# Minibinder mutations against protein-arginine kinase

The target is protein-arginine kinase from Candidatus Aerophobetes.

Target sequence: MNLKEMANSTNQWLNGDGPEADIVFSSRVRLARNLRDFVFPPWAKSSVLKDVSEIVLDAVKRSNYFKDAYLINMSELSLKERRFLLERHLISVEFTEKGDYRFLVVQRGEIISLMINEEDHLRLQSILSGLQIMEAWRLCDRVDDELGEDLKYAFLPQLGYLTSCPTNTGTGMRASCMVHLPGLVATRKVGELVKNISQLGLVARGLYGEGTESQGDFFQISNQVTLGLREEEIVNNVERVTRQVVEQEKKAREVLLKRNETQLRDQVGRAYGILTNAHMISSREAIELLSKLRLGVSLHLLPNFNIGVLNELLFLIGPAQLQVMSKRDLNPLSRDELRAKIIREKLSL

Starting binder sequence: SYPKYARKVKGKGDGPEDIKDIIKAVIQWVLYLLKKLDGDDSDDKRKKIIKKLKEALKKFLKNPSPEKFEKLIEFIKKFLKEFI

Predicted complex (target, then binder):
Amino acid sequence: MNLKEMANSTNQWLNGDGPEADIVFSSRVRLARNLRDFVFPPWAKSSVLKDVSEIVLDAVKRSNYFKDAYLINMSELSLKERRFLLERHLISVEFTEKGDYRFLVVQRGEIISLMINEEDHLRLQSILSGLQIMEAWRLCDRVDDELGEDLKYAFLPQLGYLTSCPTNTGTGMRASCMVHLPGLVATRKVGELVKNISQLGLVARGLYGEGTESQGDFFQISNQVTLGLREEEIVNNVERVTRQVVEQEKKAREVLLKRNETQLRDQVGRAYGILTNAHMISSREAIELLSKLRLGVSLHLLPNFNIGVLNELLFLIGPAQLQVMSKRDLNPLSRDELRAKIIREKLSL
Amino acid sequence: SYPKYARKVKGKGDGPEDIKDIIKAVIQWVLYLLKKLDGDDSDDKRKKIIKKLKEALKKFLKNPSPEKFEKLIEFIKKFLKEFI
Repeated sequence: MNLKEMANSTNQWLNGDGPEADIVFSSRVRLARNLRDFVFPPWAKSSVLKDVSEIVLDAVKRSNYFKDAYLINMSELSLKERRFLLERHLISVEFTEKGDYRFLVVQRGEIISLMINEEDHLRLQSILSGLQIMEAWRLCDRVDDELGEDLKYAFLPQLGYLTSCPTNTGTGMRASCMVHLPGLVATRKVGELVKNISQLGLVARGLYGEGTESQGDFFQISNQVTLGLREEEIVNNVERVTRQVVEQEKKAREVLLKRNETQLRDQVGRAYGILTNAHMISSREAIELLSKLRLGVSLHLLPNFNIGVLNELLFLIGPAQLQVMSKRDLNPLSRDELRAKIIREKLSL
Repeated sequence: SYPKYARKVKGKGDGPEDIKDIIKAVIQWVLYLLKKLDGDDSDDKRKKIIKKLKEALKKFLKNPSPEKFEKLIEFIKKFLKEFI
């Protein structure tokens, strides 16, 4: 499978055309399912995983949602190529590890994808631009309905869908929004926000950083509960809380603009200058500077700039992206040089 | 979705072979959950819940009946609430 061909196709959820896209980067729903008559992947022999993969791929072949999809056999990929898929939000960390009869099916817009023989037999997901988590769920649910016509899920009305990790049992659902919160970070309100979200039964975590920290002020808000609530209730809760976060971030951005406009304009201008002129840049620095440009676009501090270009760059600068796209193994220095070149080229348009 | 799949199961999957297959899947799932948790997390409340789940499973396997299966499900629900 040629990952460069897949990467050159349009990623439809990065374009920034969804609601509240200057704050809500994406909305994602993932459904975990297992086949009733087969041992679940952590405990299954290779022969069982083979049989599951054949059954699921046969169902995928009949699917209208996966027509012309990329079919990727994970065993044919290098670690670099598996990390490429991870950086694009198409697989989990678990799926970067070697395992028998693991497949990824990716719809050509990267909106819908399916992992086969991950921790559960099926991990189906949808990702959409902006704050539209209900729409992401409805799409994921329709695909799941289609696959479930021929597949016999491990399901019991008293428990819901059975999953390998008990925390997923019930709906098997994870609903999440990726958000950009530079205003709340700059006004030192993120700690309070994370605490308040936890008290509402959701989880907020920083992205791109180590542990609970964030690089570029990106966070993910997701549900914890899969048992005792229906899918629509879970999705409504995530949407409601995320909308409250959006309103808080908007207010924080207004405060920054009113109190610190010159400083903010200087930070955005310096970020633009560095990104358009640097000949070496690390992932860490690139993420931080692209974050400042994203904020600048949202606040109209940069003229006629497309937020979708900035979203695309946040992915293209990844170490595995650079190496797969260039078809080279790159040492850190060469990655920094290529990263800088790609950023200069994308921002000159 | 849960509601749609629950209706599908009631409409199609209530034959004797389907009930037997569902029970096998649940038993296998409980056995593997218990193996995963053996010697893990040692607080007294979790240990008690795991012990009761093991006992319910043992009773069901020794003398299967619909009543014992429902009790097993009850303890699975208690376990999931405590684990989550």

All structures and effects here are computed, not measured, with each outcome resting on how a predicted interface scores.

## Valine 9 to glutamine

What does changing valine 9 to glutamine in the binder's first helix do?

The mutant scores level with the starting design, which remains the reference. Val9 only grazes target Phe155 and Gln9 finds no lasting partner, so little seems to be at stake.

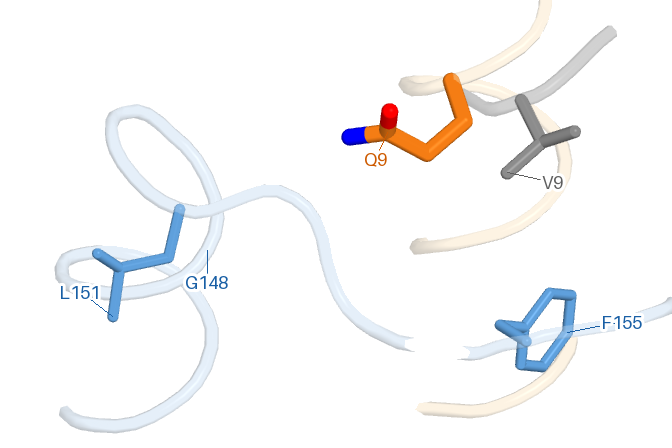
Valine 9 (gray) to glutamine (orange), with target Gly148, Leu151 and Phe155 (blue). Each close-up shows one of several predicted models, with close polar atoms joined by dashes; some don't hold up in repeat predictions, and the text doesn't count them.

## Proline 3 to tyrosine, valine 9 to isoleucine

How does helix 1 take proline 3 to tyrosine together with valine 9 to isoleucine?

The score is about the same, and neither mutation is kept. Tyr3 rests against target Arg230 as proline does. Ile9 meets target Phe155 more fully and binder Ser1 reaches target Trp137, with no net benefit.

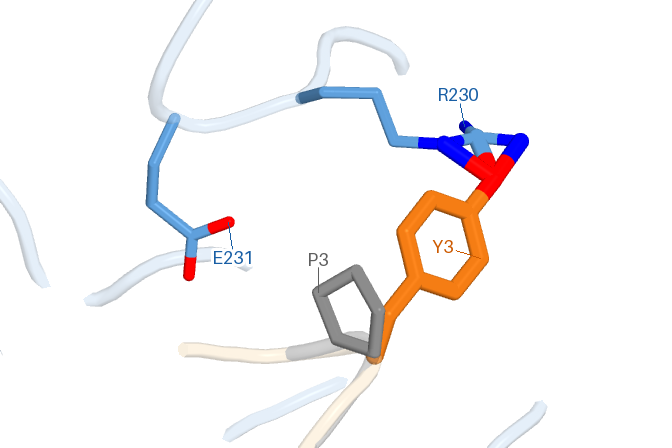
Proline 3 to tyrosine, with target Arg230 and Glu231.

## Leucine 80 to glycine

What follows from changing leucine 80 to glycine in helix 4?

This mutant scores far below the reference and cannot be placed reliably. Leu80 nestles against target Pro166, Thr169 and Leu227. Glycine removes that nonpolar bulk and may also loosen the helix.

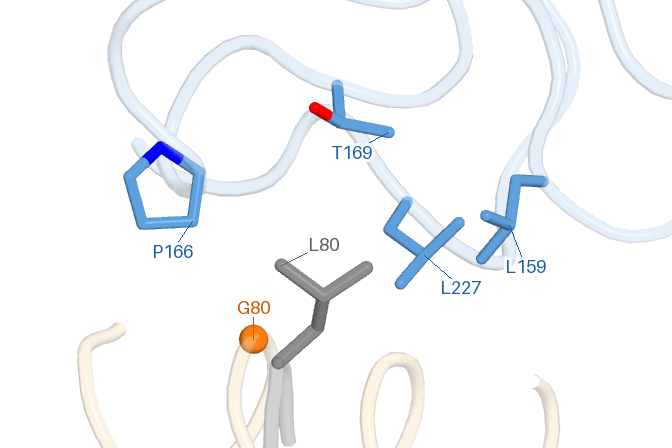
Leucine 80 to glycine, with target Leu159, Pro166, Thr169 and Leu227.

## Tyrosine 2 to arginine, glutamine 28 to tyrosine

What about tyrosine 2 to arginine in helix 1, plus glutamine 28 to tyrosine in helix 2?

The pair scores far below the reference, and its position on the target is uncertain. Tyr2 lies against target Phe155, Gly160 and Arg230 and hydrogen-bonds to the Pro157 backbone, whereas binder Gln28 has no stable contact. Replacing the ring with a positive charge near Arg230 is a plausible cause, but neither mutation is tested alone.

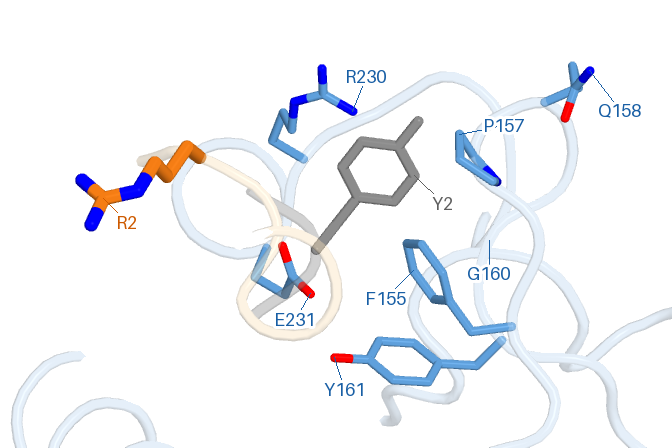
Tyrosine 2 to arginine, overlaid on the earlier pose, with target residues including Phe155, Pro157, Gly160 and Arg230.

## Aspartate 18 to phenylalanine

How does aspartate 18 to phenylalanine fare in helix 2?

It scores far below the reference. Asp18 forms a salt bridge with target Arg36, which an uncharged ring cannot do. Lost charge or added bulk could be responsible, but the mutant gives no dependable structure to check.

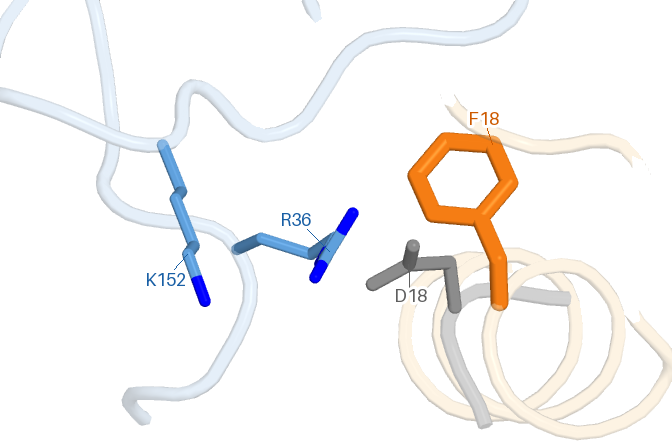
Aspartate 18 to phenylalanine, with target Arg36 and Lys152.

## Lysine 4 to arginine

What comes of changing lysine 4 to arginine in helix 1?

The mutant scores above the reference and replaces it. Lys4 forms salt bridges with target Asp141 and Asp145, while Arg4 merely brushes target Pro157 and Gln158, so the local contacts do not explain the gain. Changes elsewhere may contribute: binder Tyr5 meets target Pro157 and binder Asp14 pairs with target Arg36, though other contacts lapse.

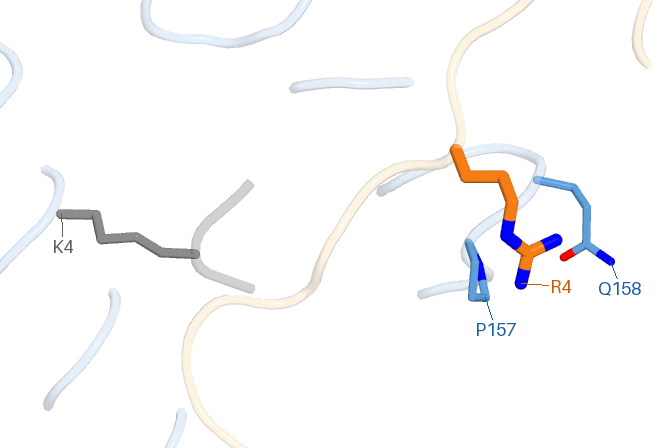
Lysine 4 to arginine, with target Pro157 and Gln158 and the old binder overlaid on the new pose.

## Isoleucine 84 to glutamine

What is the effect of isoleucine 84 to glutamine at the binder's C terminus?

Scoring above the reference, this mutant takes its place, carrying both Arg4 and Gln84. Ile84 leans on target Leu227, whereas Gln84 lightly touches target Val225 and Thr226. A polar amide may suit this chain end better, though such light contacts leave the reason open.

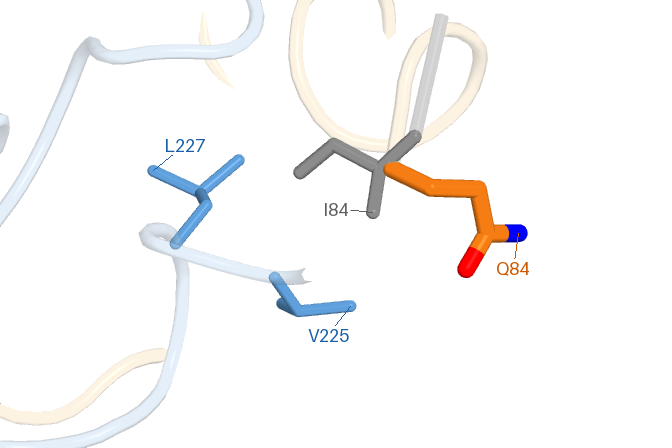
Isoleucine 84 to glutamine, with target Val225 and Leu227.

## Arginine 4 to asparagine, lysine 36 to isoleucine

What happens with arginine 4 to asparagine in helix 1 and lysine 36 to isoleucine in helix 2?

Together they score on a par with the reference, which stays. Asn4 sits more firmly against target Pro157, and Ile36 reaches target Trp43 where lysine has no steady partner. Binder Glu70 loses its hydrogen bond to target Gln158, so gains and losses may cancel.

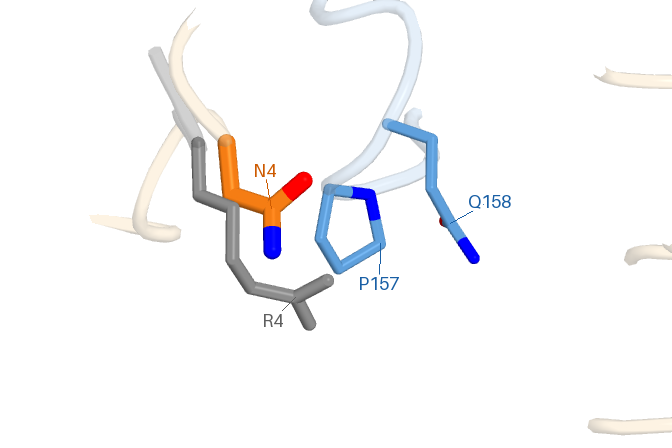
Arginine 4 to asparagine, with target Pro157 and Gln158.

## Aspartate 21 to glutamine

Does changing aspartate 21 to glutamine in helix 2 move the score?

It hardly moves, and the reference stands. Asp21 lies near the like-charged target Asp37, while neutral Gln21 rests against target Arg36. The apparent repulsion therefore seems to cost little.

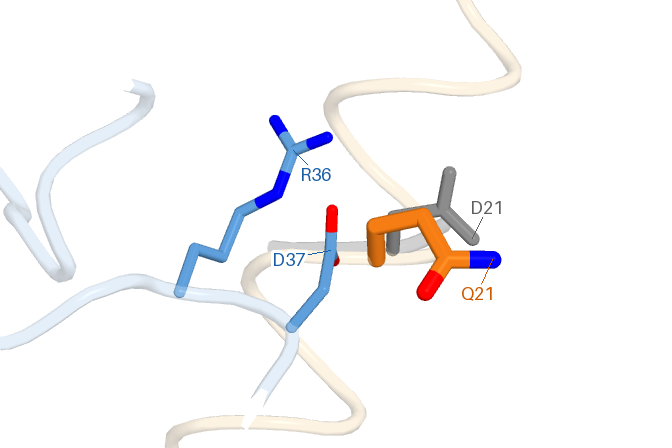
Aspartate 21 to glutamine, with target Arg36 and Asp37.

## Lysine 12 to alanine

Where does lysine 12 to alanine, in helix 1, leave the design?

It scores about even with the reference and is not kept. Lys12 touches target Lys152, and the shorter alanine has no lasting contact, suggesting that this interaction is dispensable.

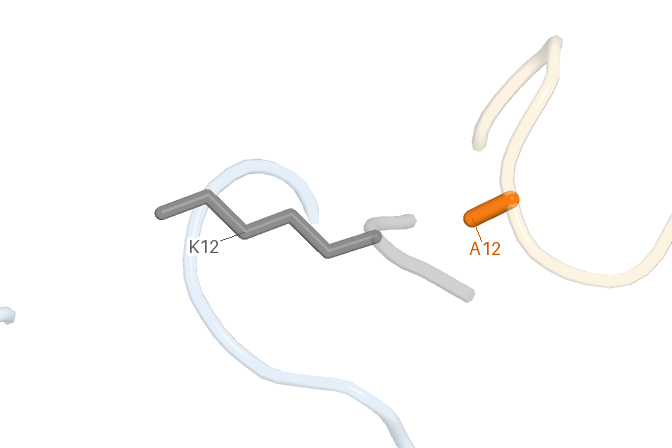
Lysine 12 to alanine, with the old binder overlaid on the new pose and no target residue near enough to draw.

## Lysine 81 to tyrosine

How does lysine 81 to tyrosine in helix 4 compare?

The score is essentially unchanged, so Lys81 stays. The ring turns a glancing contact with target Leu227 into a fuller one, but more nonpolar contact here appears to add little.

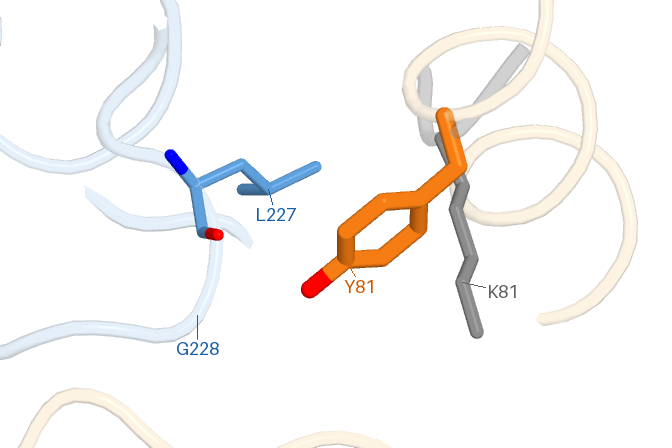
Lysine 81 to tyrosine, with target Leu227 and Gly228.

## Tryptophan 29 to isoleucine

What does tryptophan 29 to isoleucine do in helix 2?

The mutant scores far below the reference, with no trustworthy placement. Trp29 fits against target Phe40, Leu162 and Thr169 and hydrogen-bonds to the Thr163 backbone. Isoleucine is nonpolar too, but lacks the broad ring and its NH donor, which probably explains the drop.

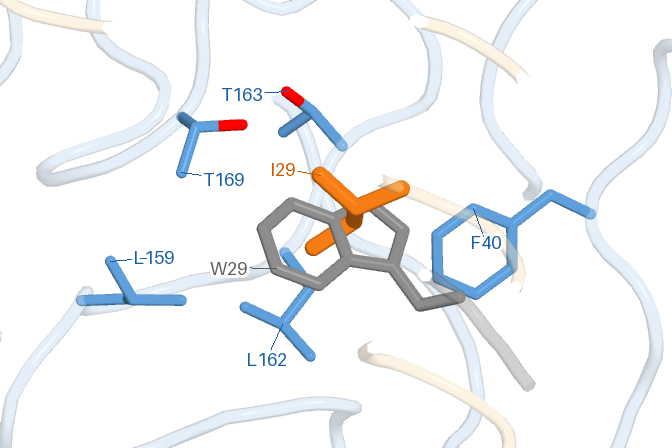
Tryptophan 29 to isoleucine, with target Phe40, Leu159, Leu162, Thr163 and Thr169.

## Proline 3 to arginine, lysine 36 to tyrosine

What results from proline 3 to arginine in helix 1 alongside lysine 36 to tyrosine in helix 2?

This mutant scores above the reference, and both mutations are carried forward. Pro3 touches target Gly228, whereas Arg3 sits near the like-charged target Arg230. Tyr36 skims target Trp43, where lysine has no stable contact. Neither change obviously helps, but the binder shifts, and its Ser1 gains contact with target Trp137 and hydrogen bonds from its own backbone to target Asp141 and Asp145. That shift may explain the gain, which cannot be assigned to either mutation.

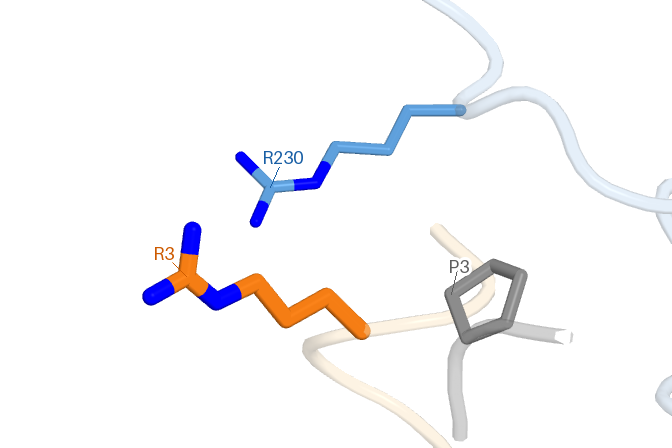
Proline 3 to arginine, with target Arg230 and the old binder overlaid on the new pose.

## Lysine 35 to aspartate

How does helix 2 respond to lysine 35 to aspartate?

The mutant scores below the reference. Lys35 has no steady partner, and Asp35 adds a hydrogen bond to target Trp43. However, binder Trp29 and Leu33 both lose touch with that ring, so the bond may come at the expense of more useful nonpolar packing.

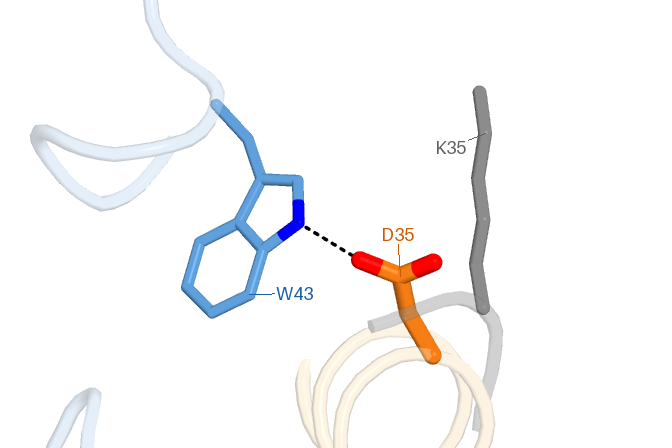
Lysine 35 to aspartate, with target Trp43.

## Leucine 80 to isoleucine

What difference does leucine 80 to isoleucine make in helix 4?

The two designs score alike, and Leu80 is retained. Both side chains meet target Pro166, Thr169 and Leu227. Taken with the glycine result, this suggests that nonpolar bulk matters here more than exact branching.

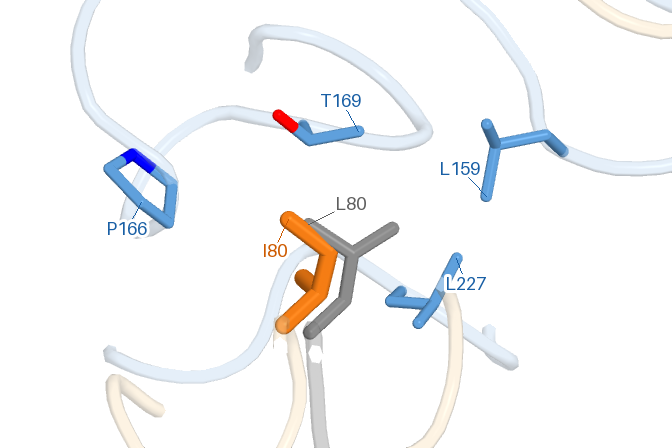
Leucine 80 to isoleucine, with target Leu159, Pro166, Thr169 and Leu227.

## Tryptophan 29 to phenylalanine

How does tryptophan 29 to phenylalanine turn out in helix 2?

It scores far below the reference. Phe29 keeps contact with target Leu162 and Thr169 and adds Leu159, but loses Phe40, Trp43 and the hydrogen bond to Thr163. With isoleucine also scoring poorly, the site seems to need tryptophan's reach, its donor or both.

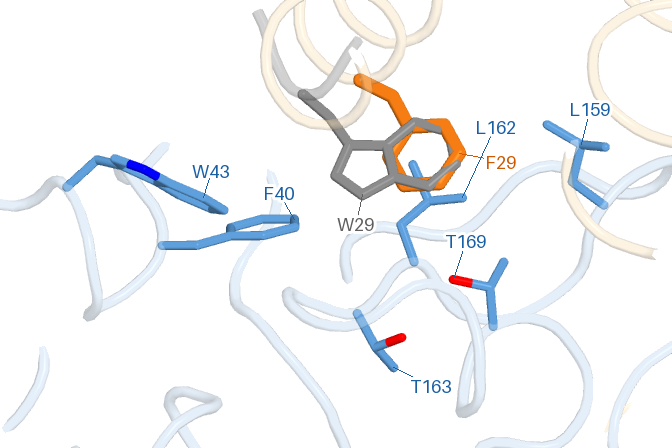
Tryptophan 29 to phenylalanine, with target Phe40, Trp43, Leu159, Leu162, Thr163 and Thr169.

## The resulting design

The best design combines proline 3 to arginine, lysine 4 to arginine, lysine 36 to tyrosine and isoleucine 84 to glutamine. It scores far above the start, with a confidently predicted interface.

Final sequence: SYRRYARKVKGKGDGPEDIKDIIKAVIQWVLYLLKYLDGDDSDDKRKKIIKKLKEALKKFLKNPSPEKFEKLIEFIKKFLKEFQ

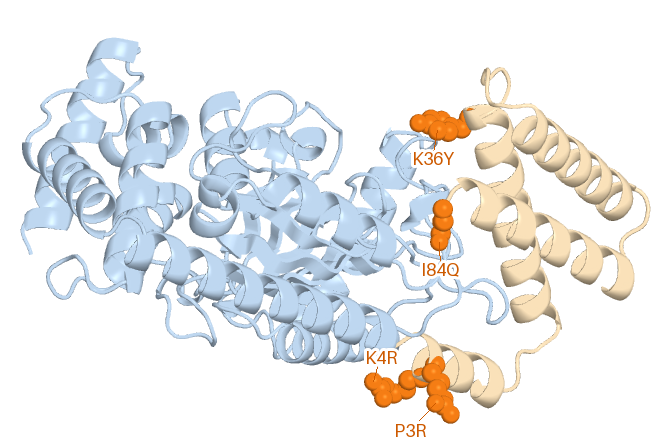
The final complex, with the target pale blue, the binder pale orange and the mutated side chains as orange spheres.

## What the target wants

The predictions favor tryptophan at binder position 29, spanning target Phe40, Trp43 and Leu162 and bonding to the Thr163 backbone, and leucine or isoleucine at 80, against target Pro166, Thr169 and Leu227. Binder Tyr2, on target Phe155, also looks worth keeping, though the evidence is a double mutant. Aspartate is favored over phenylalanine at 18, even though its salt bridge is absent from the final model.

The predictions also favor arginine over lysine at 4 and glutamine over isoleucine at 84. In the final model Arg4 pairs with target Asp141 and Asp145, and Gln84 hydrogen-bonds to the target backbone around Thr167 and Thr226, although these contacts are missing when each mutation first appears. Arg3 and Tyr36 are supported only as a pair.

For predicted binding, avoid shrinking Trp29, stripping the side chain from 80 or placing aspartate at 35, and expect little from simply adding contacts at 9, 21 or 81.